User: What surface does this minibinder cover on its target, a DUF29 domain-containing protein from Enterobacterales?

Target: MSVICEEYFDIISKKIFSLHDVARIGAIIEPQYTQCKNRSALIFALESVLHTHREENCTIWNPLEGRKALEHLLLQKYKWPLEEIRSLSLTDIVLLLQNELSPANLPEAAQSLLKMYGGLTSRKAFPDFMDAEWDPELYLTIPKPQNW

Starting binder: SNPREGAYFFLPDDDLPDGNEEDAVVVSAEEENIDWDDVFDRYLEKKAKRHPGKKFDRDKLRKRFDKQREKFEKAREKFLEKRRQ

Backbone model:
Amino acid sequence: MSVICEEYFDIISKKIFSLHDVARIGAIIEPQYTQCKNRSALIFALESVLHTHREENCTIWNPLEGRKALEHLLLQKYKWPLEEIRSLSLTDIVLLLQNELSPANLPEAAQSLLKMYGGLTSRKAFPDFMDAEWDPELYLTIPKPQNW
Amino acid sequence: SNPREGAYFFLPDDDLPDGNEEDAVVVSAEEENIDWDDVFDRYLEKKAKRHPGKKFDRDKLRKRFDKQREKFEKAREKFLEKRRQ
Repeated sequence: MSVICEEYFDIISKKIFSLHDVARIGAIIEPQYTQCKNRSALIFALESVLHTHREENCTIWNPLEGRKALEHLLLQKYKWPLEEIRSLSLTDIVLLLQNELSPANLPEAAQSLLKMYGGLTSRKAFPDFMDAEWDPELYLTIPKPQNW
Repeated sequence: SNPREGAYFFLPDDDLPDGNEEDAVVVSAEEENIDWDDVFDRYLEKKAKRHPGKKFDRDKLRKRFDKQREKFEKAREKFLEKRRQ
């Protein structure tokens, strides 16, 4: 099953809303509710970019699991020393991948899901990032199909 | 424009994150007299419109609605207390 799916978007959304202590239904608060939707969309976009890179570049020696997909992508793009790449904050990562993360540049499946579930408004983004907002291994928790 | 600041009761059709706010019932915490029976009726109407021909267990939906209402009423009290400051 692809990482670019409704189930994974829901996993990301639950984590983002939980981190910010914002309810997804019932008693919601604005602007924090919209800010969480925006951040969920961004993290899902990042995971979609990394999934595509992983699918195109994995080998039997290195499946580019977790953060390694990001590190390899940035190594190819900027050719910086690995220690510089490994030290990047989420803030830095989002800046360095600004073009790839643009909604128009995402895989079509990701664009469709983001339009369906919202969050594509920059007017109400949280002003800062927390590194905890992105768990590069979270996608490994997606339930596997019975016949994988 | 900016999203309105405030606290809201927000109940969409499904347990998953909402895709379309038009399918949700929304009530501001600042509303002085909330007719919860009317809000529930609007919730059912929106659900029926989205799922034509589908039969719903109204008692089960009311129980889930009332759980969210209770959480909202507690949050509303705190929100209004803050506003008085």

Expert: It covers an exposed strand and the neighbouring loop and helices. The binder's first strand pairs, backbone to backbone, with target G26, I28 and E30, while its second helix rests on target I25, G26 and A27. All structures and binding effects here come from computation, not measurement. Each candidate is built from and compared with the reference, the best design so far.

User: If E5→W + D15→Q were made in the binder, would binding suffer?

Expert: Yes, predicted binding suffers badly. Binder E5 lies in a loop against target P31, while D15 has no stable partner. The candidate cannot be placed reliably, so neither mutation can be singled out. Both are dropped.

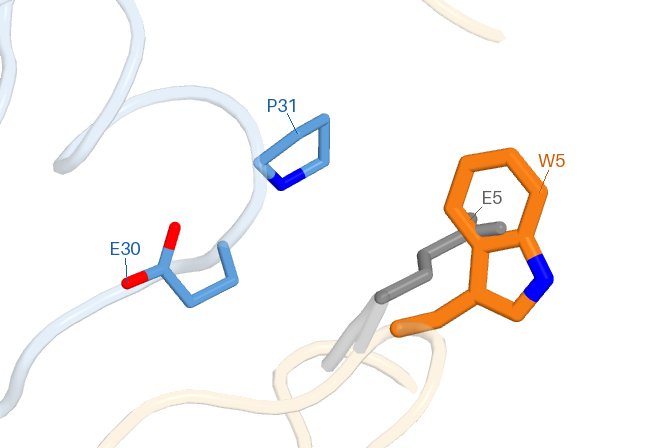
E5→W near target E30 and P31, with the old side chain gray, the new one orange and target residues blue. Each close-up shows one of several predicted models, with close polar atoms joined by dashes; only those that persist from model to model count as bonds in the text.

User: What's D18→F + Q68→H likely to do to binding?

Expert: Likely enhance it, and this candidate becomes the reference. Loop residue D18 only grazes the target, whereas phenylalanine settles against target F9, K37 and Y117, plausibly burying nonpolar surface that suits aspartate poorly. In the second helix, H68 keeps glutamine's contacts with target I25 and G26. Binder Y8 also gains a hydrogen bond to target E30.

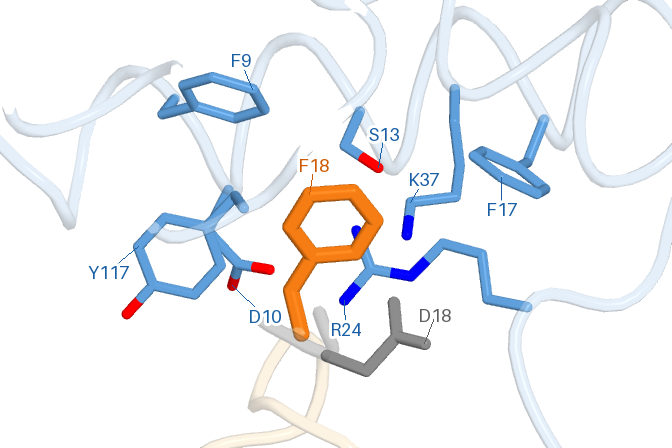
D18→F among target residues including F9, K37 and Y117.

User: Would F9→Q + F18→I tighten or loosen the grip on the target?

Expert: Loosen it greatly, by prediction, so the reference stays. Binder F9, in the first strand, rests on target G26, and binder F18 on target F9, K37 and Y117. No dependable pose emerges without these rings, and either loss could be responsible.

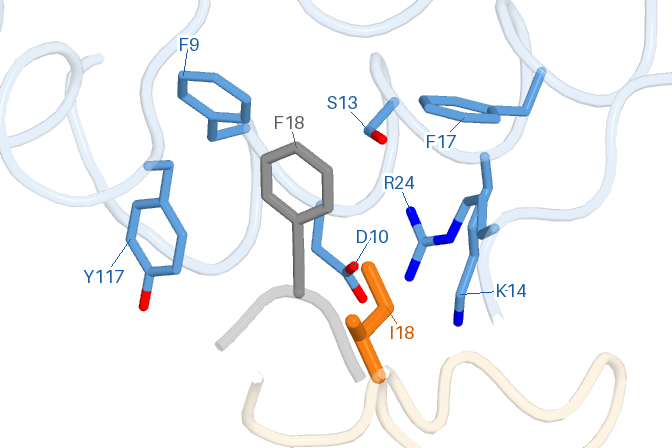
F18→I laid onto the earlier pose, near target F9, F17 and Y117.

User: True or false: the L11→F + K71→L candidate binds less tightly than the reference.

Expert: True, it is predicted to bind far less tightly and is set aside. At strand position 11, phenylalanine turns a glancing touch on target I25 into packing, while helix position 71 hardly reaches target A27 either way. These contacts do not explain the loss.

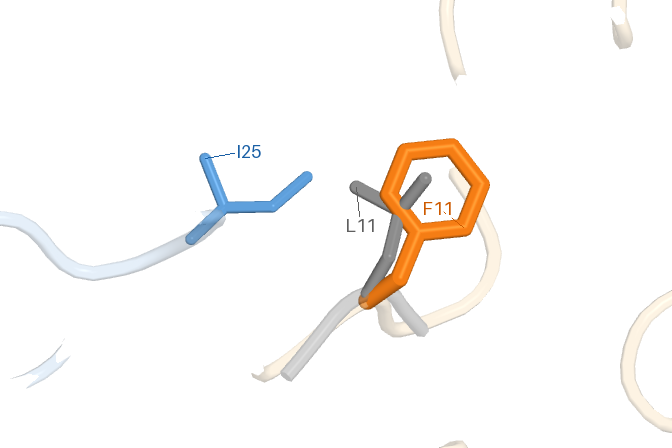
L11→F beside target I25.

User: With F10→L + A75→R, would binding suffer?

Expert: No, modelled binding improves, and both mutations carry forward. Strand position 10 keeps its backbone hydrogen bond to target G26 and its packing on I28, trading target I25 for Y33. In the helix, R75 leans on target A27, which alanine scarcely reaches, perhaps using its long nonpolar stem. Binder E21 also gains a hydrogen bond to target Y33.

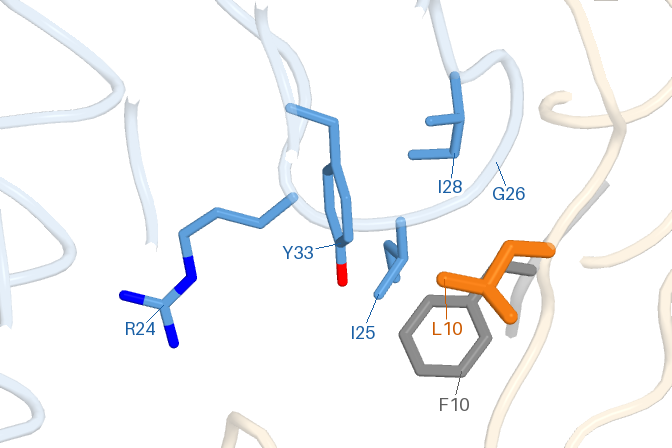
F10→L near target I25, G26, I28 and Y33.

User: What's R4→D + G19→I likely to do?

Expert: Likely nothing to computed binding, so the reference stands. Both loop positions stay peripheral, 4 near target E30 and 19 near target M116 and Y117. Neither new side chain finds a firm partner.

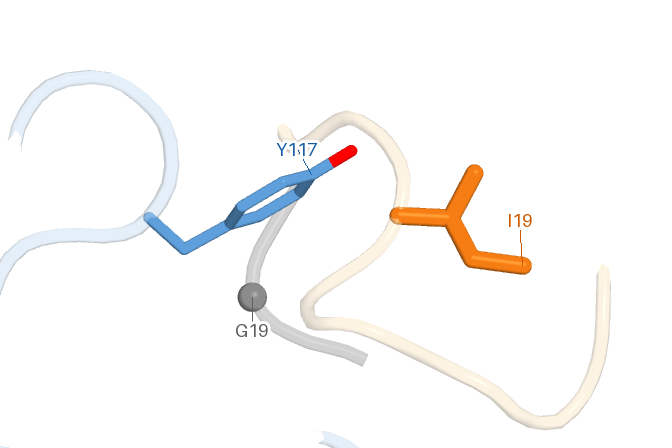
G19→I near target Y117, with the old binder laid onto the new pose.

User: Would H68→I tighten or loosen the grip?

Expert: Loosen it sharply, the prediction says, so histidine stays. H68 holds the helix against target I25 and G26, and isoleucine leaves no trustworthy pose. A flat, polar ring may fit against the exposed backbone at glycine better than a branched hydrocarbon does.

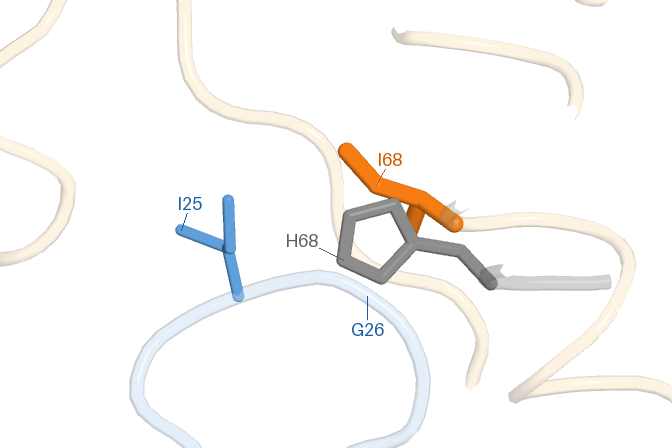
H68→I beside target I25 and G26.

User: True or false: F9→Y + E21→Y + R75→D binds less tightly than the reference.

Expert: True, expected binding is much weaker, and none is kept. In the reference, binder F9 meets target G26, R75 meets target A27, and loop residue E21 hydrogen-bonds to target Y33 and forms a salt bridge with K37. Tyrosine cannot keep that charge pairing, but with three mutations and an uncertain pose, the cause remains open.

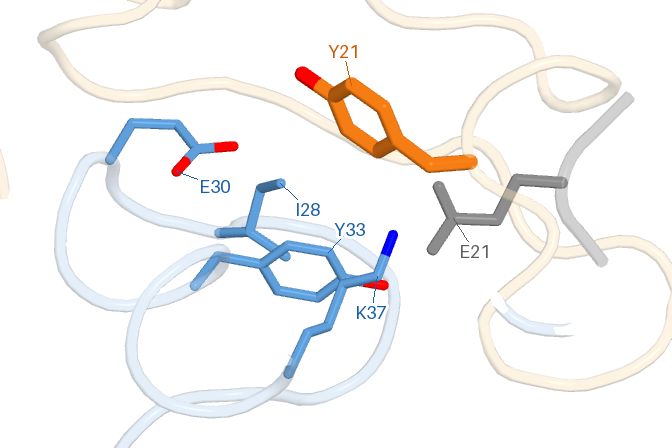
E21→Y near target I28, E30, Y33 and K37.

User: If N20→E + K71→L were made, would binding suffer?

Expert: Yes, heavily in the prediction, so the reference holds. Loop position 20 loses its faint touch on target Y117, and binder E21 loses its bonds to target Y33 and K37, although L71 now packs against target A27. Both candidates carrying K71→L fare poorly, which casts suspicion on leucine without isolating it.

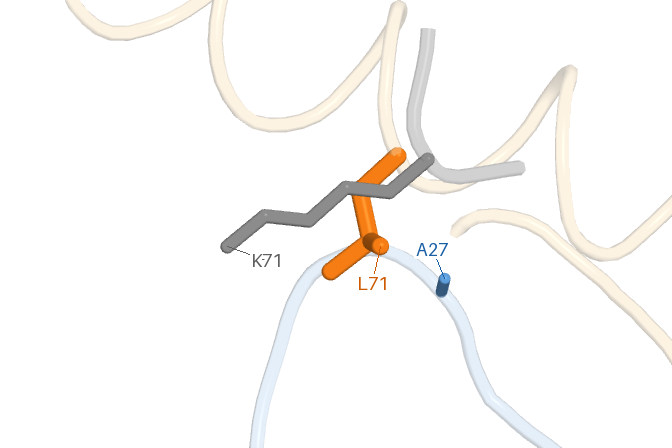
K71→L beside target A27.

User: What's A7→Y + N20→L + E21→W likely to do to binding?

Expert: Likely diminish it, so these are left behind. Packing grows in the model: strand residue Y7 meets target I29, L20 meets target M116 and Y117, and W21 meets target I28 and E30. However, binder E21's bonds to target Y33 and K37 disappear, as does binder Y8's hydrogen bond to target E30. Added bulk may not repay those polar losses.

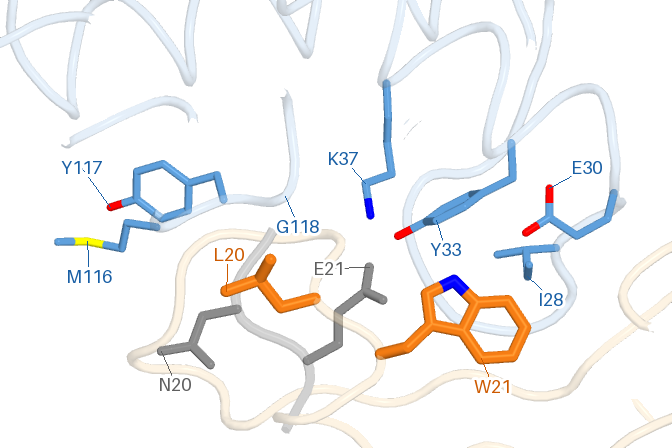
N20→L + E21→W near target I28, E30, Y33, K37, M116 and Y117.

User: Would R4→D + D14→E + R75→L tighten or loosen the grip?

Expert: Tighten it, as modelled, making this the reference. L75 rests on target A27 as arginine does, and a nonpolar side chain may suit that spot better. D4 skims target E30, P31 and K124, while loop position 14 remains without a steady partner. The contacts change too little to assign credit.

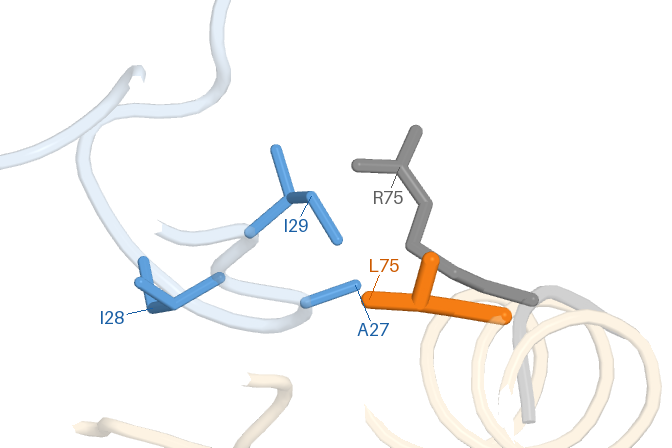
R75→L beside target A27, I28 and I29.

User: True or false: E21→S binds less tightly than the reference.

Expert: False; predicted binding is roughly equal, and E21 stays. In this reference the glutamate only brushes target K37, so serine, with no lasting contact, probably gives up little.

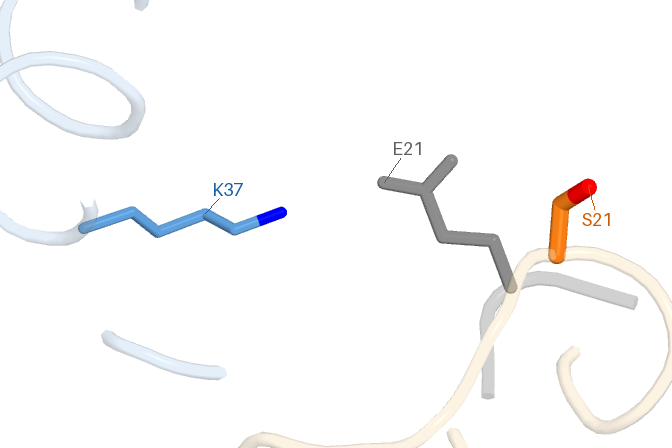
E21→S near target K37.

User: Would binding suffer with F18→Y + L75→M?

Expert: No, it is expected to hold steady, leaving the reference unchanged. Binder F18 here touches target S13 and Y117, while tyrosine touches target F9, F17 and Y117. M75 extends beyond target A27 to I28 and I29, and binder D4 gains a salt bridge to target R123. A gain from one mutation could be masking a cost from the other.

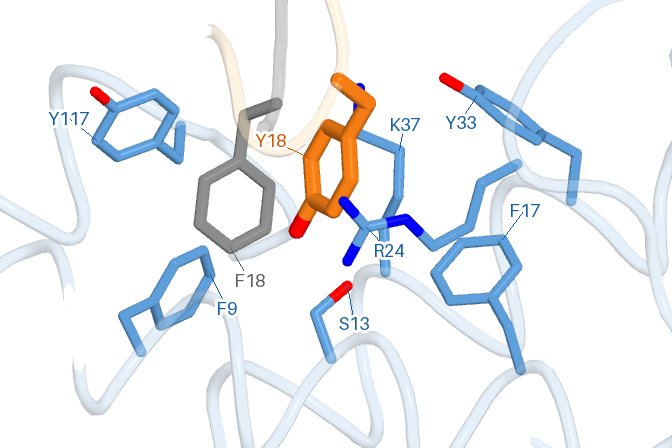
F18→Y among target F9, S13, F17 and Y117.

User: What's L10→K + K71→G likely to do?

Expert: Likely nothing to modelled binding, and neither is adopted. K10 loses leucine's contact with target Y33 but keeps the backbone bond to G26 and packing on I28, presumably through its hydrocarbon stem. Binder position 71 remains at the fringe of target A27.

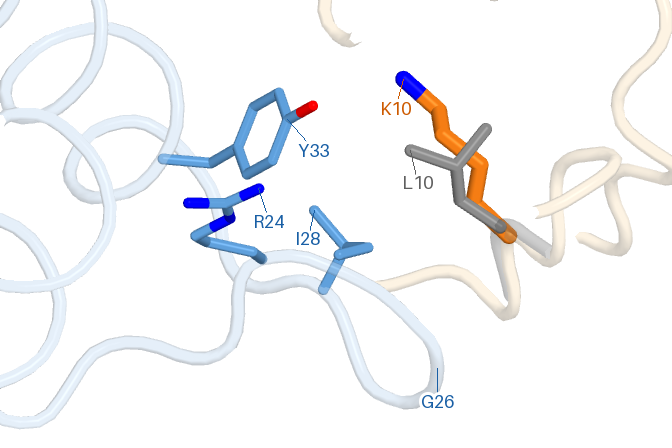
L10→K near target R24, G26, I28 and Y33.

User: Would A7→Y + H68→Q tighten or loosen the grip?

Expert: Loosen it considerably, by prediction, so both are dropped. Y7 again gains packing on target I29, but Q68 keeps only target G26, losing I25, and binder L75 leaves target A27. Binder Y8's hydrogen bond to target E30 vanishes in both candidates with A7→Y, so either mutation may contribute.

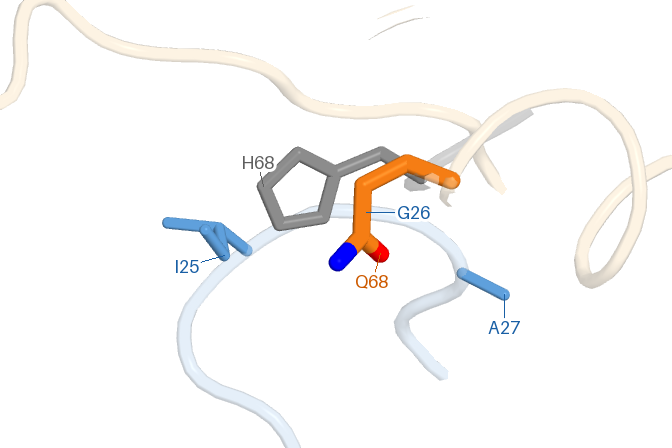
H68→Q beside target I25, G26 and A27.

User: True or false: P17→I + F72→I binds less tightly than the reference.

Expert: True, computed binding is far weaker, and the reference stays. Binder P17 grazes target E6, and helix residue F72 covers target A27. The candidate has no reliable placement; losing proline's loop stiffness or the ring's broad face might account for that.

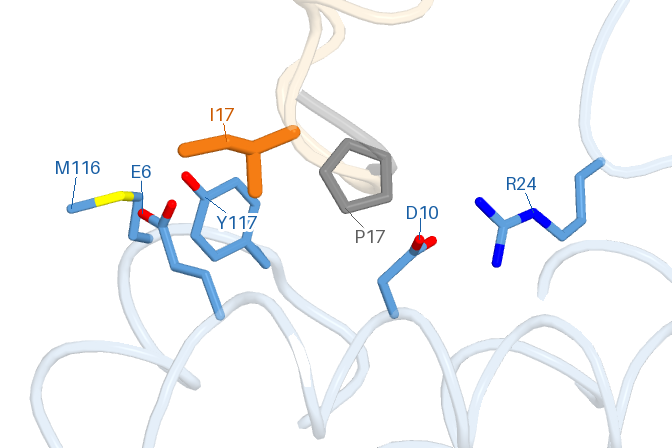
P17→I laid onto the earlier pose, near target E6, D10 and Y117.

User: If L16→Y were made, would binding suffer?

Expert: No, predicted binding improves, and Y16 joins the reference. Leucine has no stable contact at this stage, whereas tyrosine hydrogen-bonds to target E6 and lies against D10. A ring bearing a hydroxyl seems well suited to this acidic patch. Next door in the loop, binder D15 gains a salt bridge and a backbone hydrogen bond with target R24.

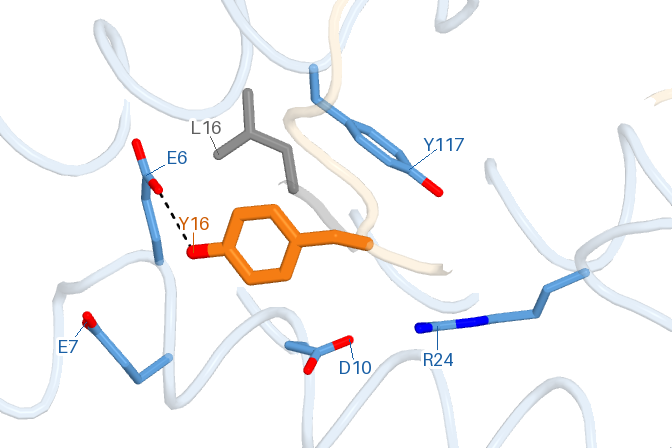
L16→Y near target E6, E7, D10 and R24.

User: What's F18→Y alone likely to do to binding?

Expert: Likely diminish it, so phenylalanine stays. Binder F18 now nestles among target E6, F9, L113, M116 and Y117. Tyrosine adds a hydrogen bond to target E6 but loses F9, L113 and M116, and binder D15 lets go of target R24 and I25. The hydroxyl seems to fit this largely nonpolar site poorly, though it is tolerated in the earlier candidate with L16 and M75.

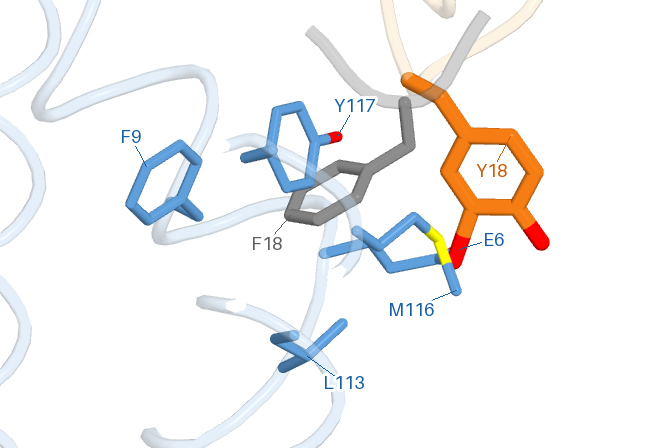
F18→Y among target E6, F9, L113, M116 and Y117.

User: Which design comes out best overall?

Expert: The one carrying R4→D + F10→L + D14→E + L16→Y + D18→F + Q68→H + A75→L, which is predicted to bind far better than the start.

Its sequence: SNPDEGAYFLLPDEDYPFGNEEDAVVVSAEEENIDWDDVFDRYLEKKAKRHPGKKFDRDKLRKRFDKHREKFEKLREKFLEKRRQ

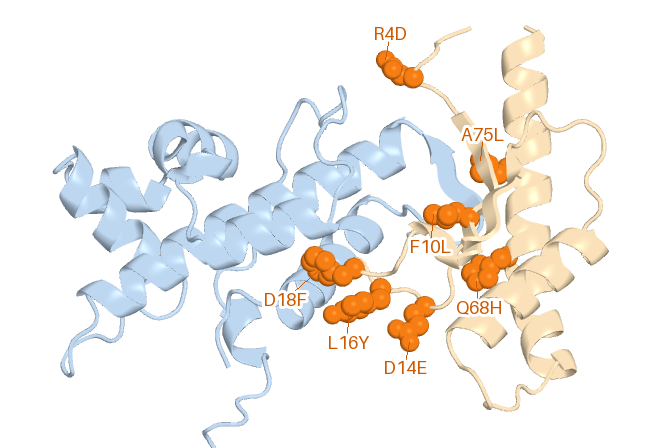
The whole final complex, with the target pale blue, the binder pale orange and side chains that differ from the start as orange spheres.

User: What does this target want from a binder?

Expert: The predictions favor a paired strand, with binder G6, Y8 and L10 bonding to the backbone of target E30, I28 and G26. Position 10 tolerates different side chains that still cover target I28. In the helix, they favor histidine at 68 against target I25 and G26, with F72 and a nonpolar residue such as leucine at 75 over target A27.

In the loop, they favor tyrosine at 16 for target E6 and D10, and phenylalanine at 18 for the nonpolar patch of target F9, L113, M116 and Y117. Binder D4 and D15 supply negative charges for target R123 and R24, although neither is tested alone.

The clearest things to avoid are isoleucine at 68 and, alongside Y16, tyrosine at 18. Tyrosine at 7, leucine at 71 and replacements of binder F9, P17 or F72 are suspect, but appear only in combinations. Extra bulk tends to fare poorly when existing hydrogen bonds and salt bridges are lost with it.